# Recognizing a loop-rich site on adenosylhomocysteine nucleosidase

This site on adenosylhomocysteine nucleosidase posed a problem of mixed chemistry. Built largely from loops, it set hydrophobic side chains among charged groups and exposed backbone, so a binder had to cover nonpolar surface without leaving buried polar groups unpaired.

Target sequence: MIAVIAAMDLEVTAITEIMDRVCKHTHSGIDFYEGSIYDKELLVMKSGVGKGNAAMATTILMENYPIDAVINIGTAGGLREEQDILDAVVSERVVQYDMDTSAVDGEEGIGLYFDANQELLERCQQALEHLKVKVHCGLIASGDQFVARNDQLQMILTKFPQSVCAEMEAGAIAQVCTHYHKPFVVMRSLSDVAVKENSHMDFCEYAQKASERSAALCKELFR

Starting minibinder, 65 residues: DLERFRRLARQISEDDLMEFIYFFARQARRRAKENGKDGDEPPVFTDEDMEELLEQMEKYIEMQQ

Predicted complex (target, then binder):
């Protein structure tokens, strides 16, 4: 069974609308939508906001369902000048940039890293390219900060210069998946690109397009 | 207006509302930077920003129905 962990209700709805035999279950206050695409079983849920909520939700998932792999979807802020709003990011690695044990561990204590599954990364990249979506593969910077101020942005760019986007849940999801020895991949749709001027897009237009893409990606992945 | 915001916010899940607010906060910070303002201060919503936020909240609620 593959789990899809989303950020928003609109994303969940877009995926459940293309699923067959959808059943809703609630465990420990978290809603799970079980069903199939092309006779392959999947489960759709939300992570909640931040590392604490995402880790809790992912642990409850692992304890209640026989999960083979995890796909995390949602939004992110782009960190590269060549990116545009609605471009996709697919994780090679995820770093919790707000984990810092360097007082004890030196430079190796700056950030906590998790490797995404290479096969899942390649499948996501191929599916998105088939959907004619511009894809950026790389490092996802994940932490319990909403990155809006310049000093937050500069800290990430300085300490983690290979980062391609920033968001708040993937690091916790990756950590739980690694603990349970389950492969994962993260695909995020860019809501802005922090390092350059962007075209304006209102939230509803962005959310609709990102959610439609997430559903289309799921359909391609299960083909 | 605050009363309209509160009424609309009760119709949106907490997780979705956070994404909504963060999207607008990033846009407001970026506009301030483009106008030459220092990006180290919290974003300030203009009356126009607030009206756009409320209109998008209404539209989002309709999209979920």
């Amino acid at each position: 069974m593959i789990a899809v962990i989303a950020a928003m209700d609109l994303e969940v709805t877009a995926i459940t609308e293309i699923m067959d035999r959808v059943c809703k279950h609630t465990h420990s206050g978290i809603d799970f939508y079980e069903g199939s695409i092309y006779d392959k079983e999947l489960l759709v849920m939300k992570s909640g906001v931040g590392k604490g909520n995402a880790a809790m939700a992912t642990t409850i998932l692992m304890e209640n369902y026989p999960i083979d792999a995890v796909i995390n979807i949602g939004t992110a802020g782009g960190l590269r000048e060549e990116q545009d709003i609605l471009d996709a990011v697919v994780s090679e690695r995820v770093v919790q940039y707000d984990m810092d044990t360097s007082a004890v561990d030196g430079e190796e204590g700056i950030g906590l890293y998790f490797d995404a599954n290479q096969e899942l990364l390649e499948r996501c990249q191929q599916a998105l390219e088939h959907l004619k979506v511009k894809v950026h593969c790389g490092l996802i910077a994940s932490g319990d900060q909403f990155v809006a101020r310049n000093d937050q942005l500069q800290m990430i760019l300085t300490k983690f210069p290979q980062s391609v986007c920033a968001e708040m849940e993937a690091g916790a999801i990756a950590q739980v998946c690694t603990h349970y020895h389950k492969p994962f991949v993260v695909m995020r749709s860019l809501s802005d690109v922090a390092v350059k001027e962007n075209s304006h897009m209102d939230f509803c237009e962005y959310a609709q397009k990102a959610s439609e893409r997430s559903a289309a990606l799921c359909k391609e992945l299960f083909r | 207006d605050l009363e309209r915001f509160r009424r609309l916010a009760r119709q949106i899940s907490e997780d979705d509302l956070m994404e909504f607010i963060y999207f607008f906060a990033r846009q407001a910070r970026r506009r301030a930077k483009e106008n030459g303002k220092d990006g180290d201060e919290p974003p300030v919503f203009t009356d126009e920003d607030m009206e756009e936020l409320l209109e998008q909240m209404e539209k989002y609620i309709e999209m979920q129905q």

All structures were predicted, and every binding outcome was computed from them rather than measured. Each mutant of the binder was made from the parent sequence, meaning the best design up to that point.

## The Phe203 and Cys204 surface of the target

With Phe23→Ala and Glu52→Ile engineered into it, the binder was predicted to be a looser partner. Its Phe23, in helix 2, had rested against target Ser191, Asp202, Phe203 and Tyr206, whereas alanine reached only Phe203. In helix 3, Ile52 gave up the glutamate's hydrogen bond to target His200. New salt bridges elsewhere apparently did not compensate, although either mutation could have caused the decline.

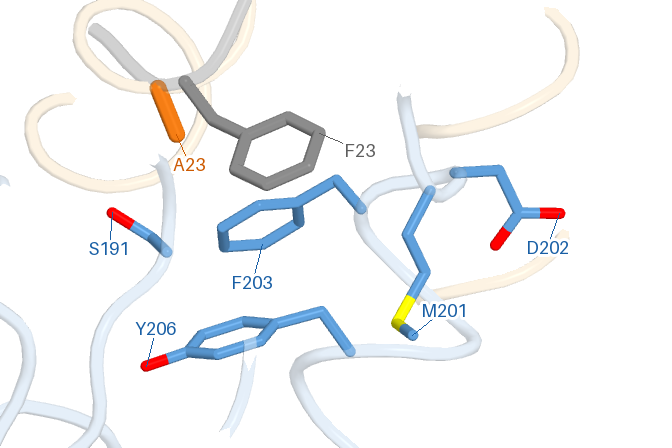
Phe23→Ala is shown with the old side chain gray, the new one orange, and target Ser191, Asp202, Phe203 and Tyr206 blue. Only one of the repeated predictions is pictured each time, with dashes for its possible hydrogen bonds; the description keeps to bonds found in a majority of the models.

The Glu52→Asp, Met63→Gln mutant was expected to bind less avidly than the parent sequence. The shorter Asp52 lost the bond to target His200. Binder Met63 had lain across target Leu10, Cys204 and Gln208, but glutamine kept only Cys204, perhaps because an amide suited this partly nonpolar patch less than a thioether did.

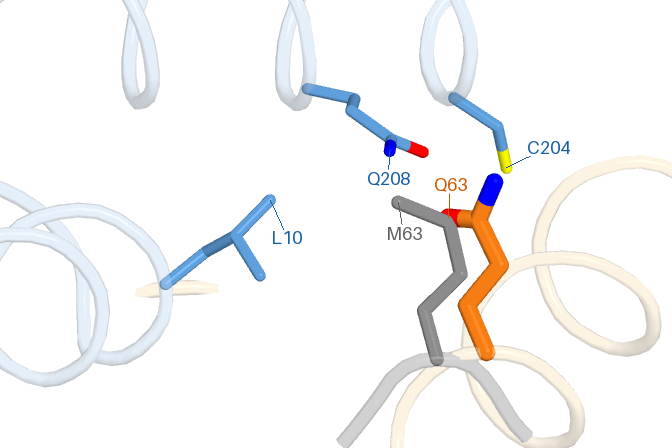
Met63→Gln is shown beside target Leu10, Cys204 and Gln208.

## The salt bridges of helix 2 and the flanking contacts

Predicted binding after Asp15→Glu and Arg26→His was about unchanged, and the parent sequence was retained. Binder Glu15 preserved the salt bridge to target Lys46 and added contact with Gly48 and Val49. Binder His26 still lay against target Phe146 and Asp192, but lacked the arginine's salt bridge to Asp192 and hydrogen bond to Ser191. A gain may have offset a loss.

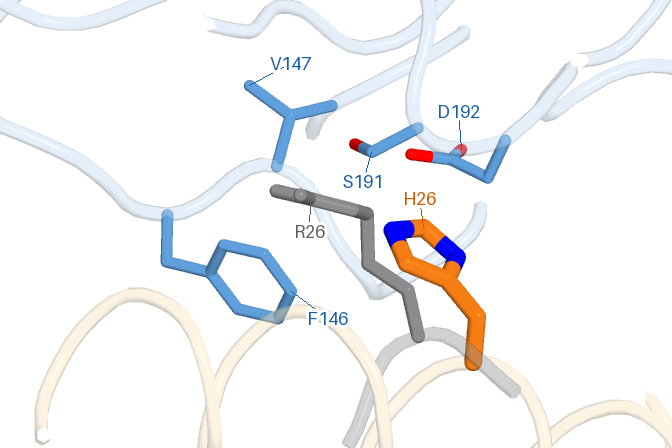
Arg26→His is shown among target Phe146, Val147, Ser191 and Asp192.

In silico, the affinity of the Ser13→His, Met63→His mutant declined sharply. Ser13, in a binder loop, had hydrogen-bonded to target Asp9, while Met63 had supplied flexible nonpolar packing. Rigid imidazole rings may have fitted poorly, but the mutant could not be placed reliably on the target, so its contacts were unknown.

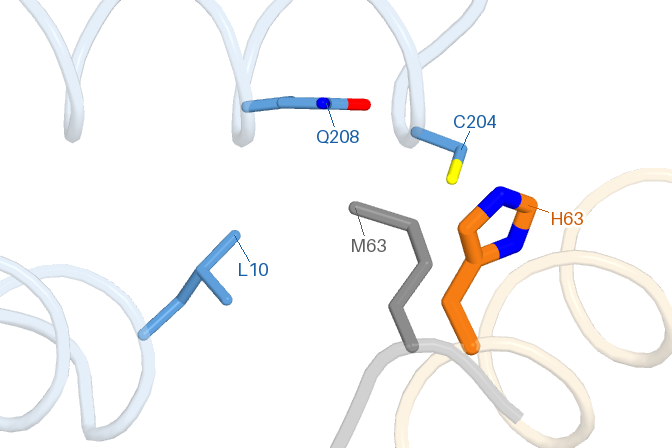
Met63→His is shown with target Leu10, Cys204 and Gln208.

Introducing Asp15→Phe and Met63→Lys was predicted to make the binder a far looser partner. No dependable binding geometry emerged here either. Phenylalanine could not have maintained the salt bridge to target Lys46, and lysine put a charge where methionine had met target Leu10. Either change was a plausible cause.

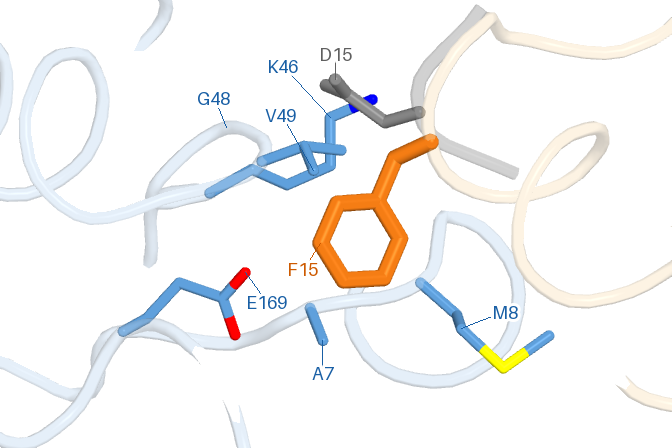
Asp15→Phe is shown near target Met8, Lys46, Gly48 and Val49.

The Ser13→Gln, Gly39→His mutant was expected to bind less avidly than the parent sequence. Both loop positions had formed hydrogen bonds, Ser13 to target Asp9 and Gly39, backbone to backbone, to target Asn150. The modelled arrangement was too uncertain to show whether either survived.

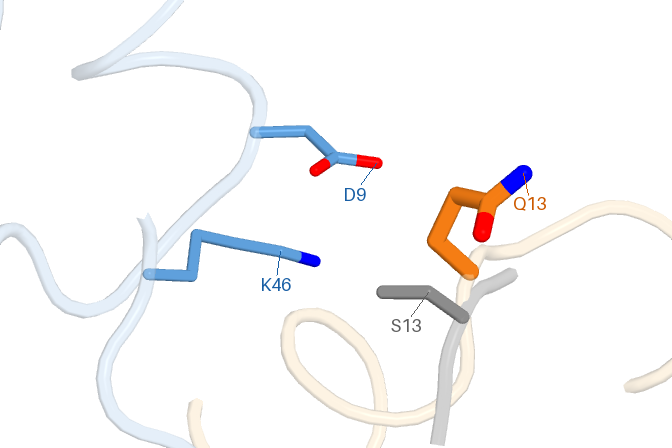
Ser13→Gln is shown beside target Asp9 and Lys46.

Binding after Arg26→His and Lys59→Glu was reduced, according to the prediction. Binder His26 hydrogen-bonded to target Asp192 but made no salt bridge. Binder Glu59 still touched target Cys204, while nearby Gln56 lost its hold on that residue. Since His26 had been tolerated alongside Glu15, the new acid near target Asp202 may have been unfavorable, or Glu15 may earlier have masked the histidine's cost.

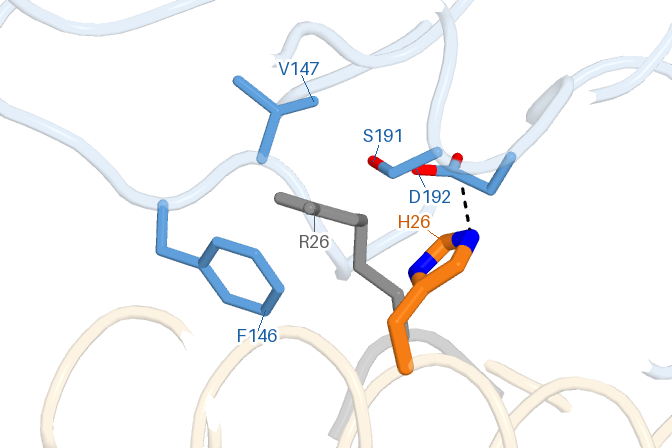
Arg26→His is shown facing target Phe146, Ser191 and Asp192.

## The target's Asp151 edge and the face of binder helix 3

In silico, the affinity of the Gln27→Lys, Asp40→Asn, Glu52→His mutant improved, and it became the parent sequence. Binder Asp40 had held a negative charge close to target Asp151. Neutral asparagine kept the hydrogen bond to that residue's backbone and added another to the backbone of target Asn150. Binder position 52 switched its hydrogen bond from target His200 to Asp202, while Lys27 only grazed target Met201. Relief of repulsion was a reasonable explanation, though no mutation was tested alone.

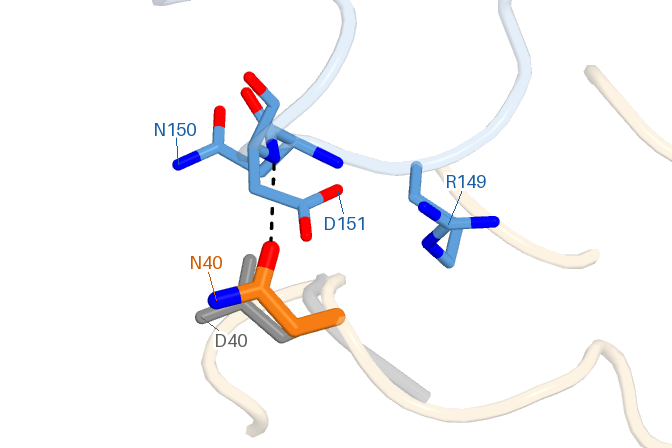
Asp40→Asn is shown with target Arg149, Asn150 and Asp151.

With Lys59→Arg and Tyr60→His built into this new parent, the binder was predicted to be a much looser partner. Its Tyr60 had covered target Leu10, Phe203 and Cys204, and Lys59 had also leaned on that cysteine. A smaller, more polar ring may have covered the patch poorly, but there was no trustworthy model of the complex to confirm it.

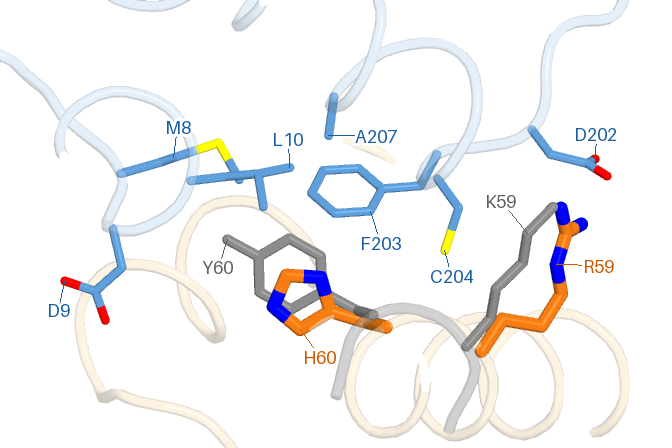
Tyr60→His and Lys59→Arg are shown near target Leu10, Asp202, Phe203 and Cys204.

The Tyr60→Leu, Met63→Thr mutant was expected to bind far less avidly than the parent sequence. Binder Leu60 reached only target Phe203, Thr63 made no lasting contact, and His52 lost its bond to target Asp202. Leucine is amply hydrophobic, so the result suggested that this end of helix 3 also needed size and reach.

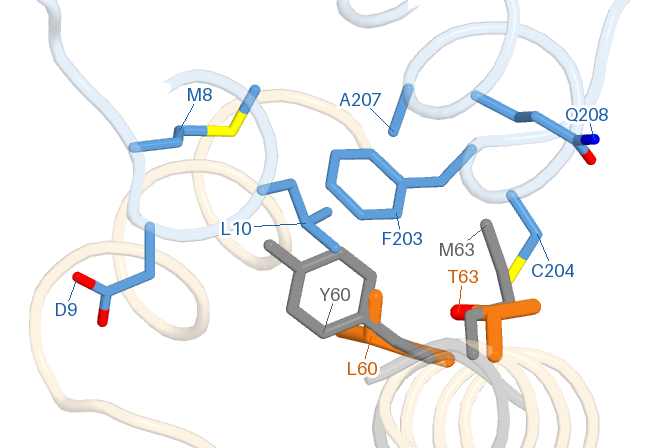
Tyr60→Leu and Met63→Thr are shown with target Leu10, Phe203, Cys204 and Gln208.

## Along binder helix 2 to the target's Glu197 loop

Modelled binding after Asp15→Tyr, Arg30→Trp and Gln56→Met was reduced. Binder Tyr15 gained packing and a hydrogen bond to target Glu169 but forfeited the Lys46 salt bridge. Binder Trp30 settled against target Val195, Lys196 and Glu197. Met56 kept the glutamine's packing without its hydrogen bonds to the backbone of target Phe203 and Cys204. The added surface contact seemingly did not repay the lost polar interactions.

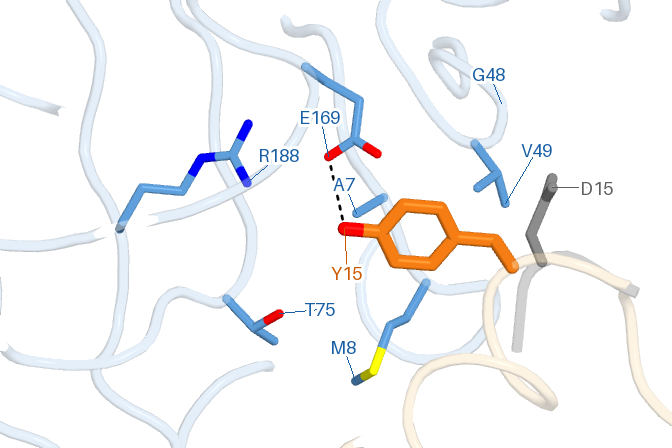
Asp15→Tyr is shown among target Ala7, Met8, Gly48, Val49 and Glu169.

In silico, the affinity of the Glu19→His, Tyr22→Phe mutant was on par with that of the parent sequence, which stayed in place. Binder His19 remained against target Met8 but lost contact with Phe203 and the hydrogen bond to Thr75. Binder Phe22 kept target Phe146 and Met168 and added Val49. Either the lost polar groups mattered little or the effects cancelled.

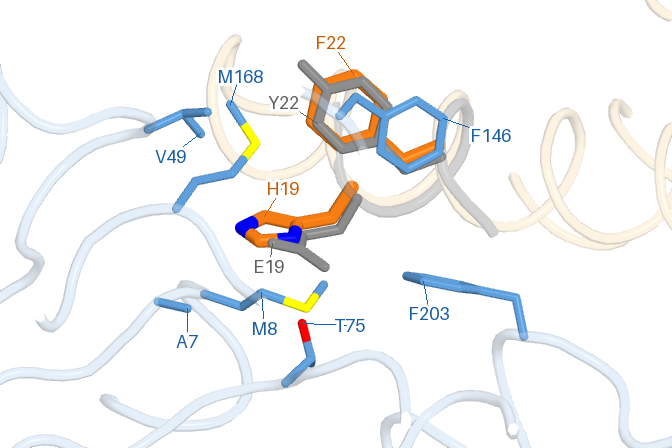
Glu19→His and Tyr22→Phe are shown with target Met8, Val49, Thr75, Phe146 and Met168.

Engineering in Arg30→Lys and Gly39→Thr was predicted to give the target a tighter partner, and both were carried forward. In the parent, Arg30 had merely brushed the target loop around Lys196. Lysine formed a salt bridge with target Asp192 and hydrogen bonds to the backbone of Val193 and Lys196, suggesting that its compact ammonium group fitted where a broad guanidinium had not. Binder Thr39 preserved the backbone bond to target Asn150, and its contribution could not be separated.

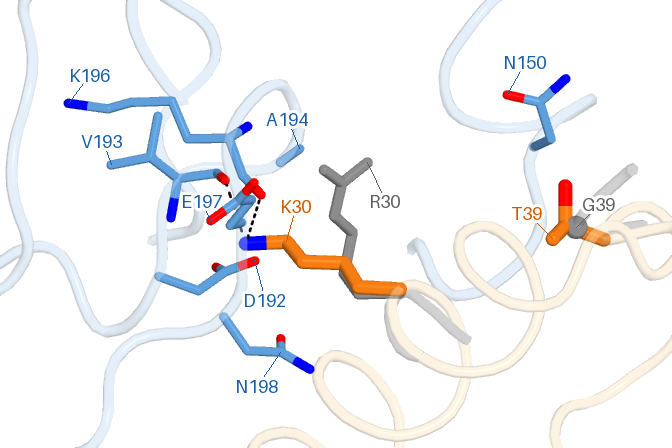
Arg30→Lys and Gly39→Thr are shown with target Asn150, Asp192, Val193 and Lys196.

The Ala25→Leu, Arg29→Pro mutant was expected to bind much less avidly than its parent. Binder Ala25 had sat against target Phe146, a contact the larger leucine lost. Pro29 retained target Ala148 but gave up the arginine's contact with Arg149 and its bond to the Ala194 backbone. Proline lacks a backbone NH and may also have distorted helix 2.

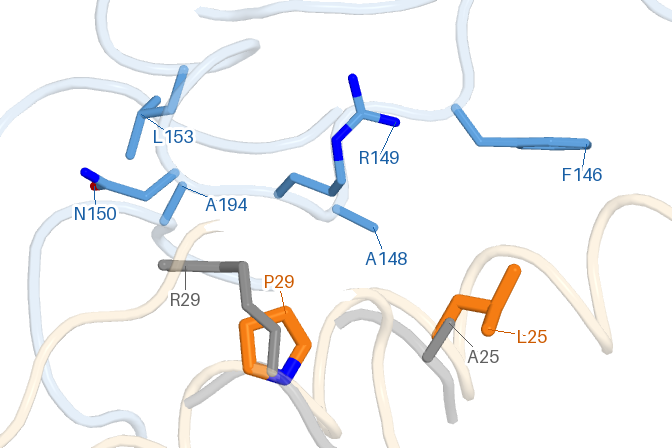
Arg29→Pro and Ala25→Leu are shown near target Phe146, Ala148, Arg149 and Ala194.

Predicted binding after Phe20→Leu and Glu34→Arg was improved, and both mutations were kept. Binder Leu20 maintained the contact with target Phe203. Binder Glu34 had lain just within reach of the like-charged target Glu197, whereas arginine rested against it in a salt bridge. The charge reversal offered the clearer rationale, although leucine may have helped too.

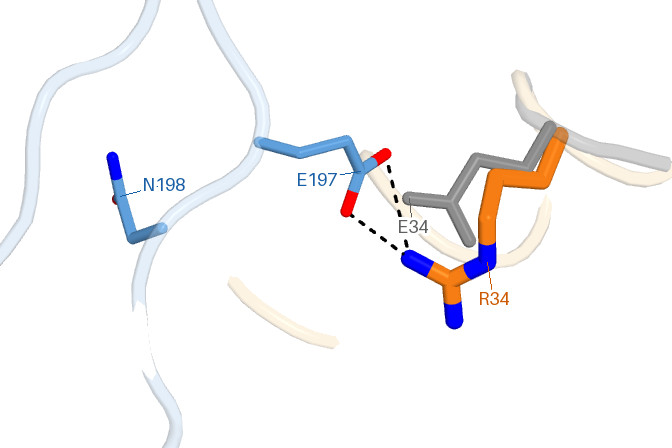
Glu34→Arg is shown beside target Glu197 and Asn198.

## The interface as a whole

That mutant was the best design overall, with far better predicted binding than the start and a confidently modelled interface. It carried Phe20→Leu, Gln27→Lys, Arg30→Lys, Glu34→Arg, Gly39→Thr, Asp40→Asn and Glu52→His.

Final sequence: DLERFRRLARQISEDDLMELIYFFARKARKRAKRNGKDTNEPPVFTDEDMEHLLEQMEKYIEMQQ

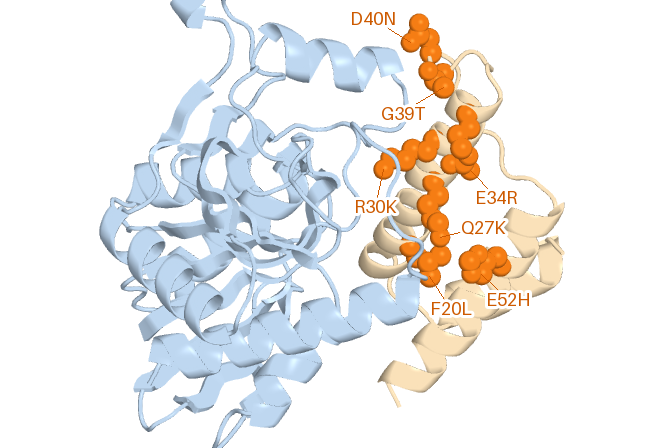
The final complex is shown with the target pale blue, the binder pale orange, and side chains that differ from the start as orange spheres.

Because mutations always came in groups, preferences at single positions remained inferences. The predictions favored large, mostly nonpolar binder side chains over target Leu10, Phe203, Cys204 and Tyr206: Phe23, Tyr60 and Met63, with leucine sufficient at position 20. Either tyrosine or phenylalanine at 22 served against target Phe146.

Around that packing, they favored matched charges: an acid at binder position 15 for target Lys46, Arg26 and Lys30 for target Asp192, and Arg34 for target Glu197. Hydrogen bonds from binder Ser13, Asn40, His52 and Gln56 completed the interface. The predictions argued against placing binder acids at 34 and 40, shrinking or adding polarity to the nonpolar anchors, trading polar anchors for hydrophobic bulk, and combining a larger residue at 25 with proline in helix 2.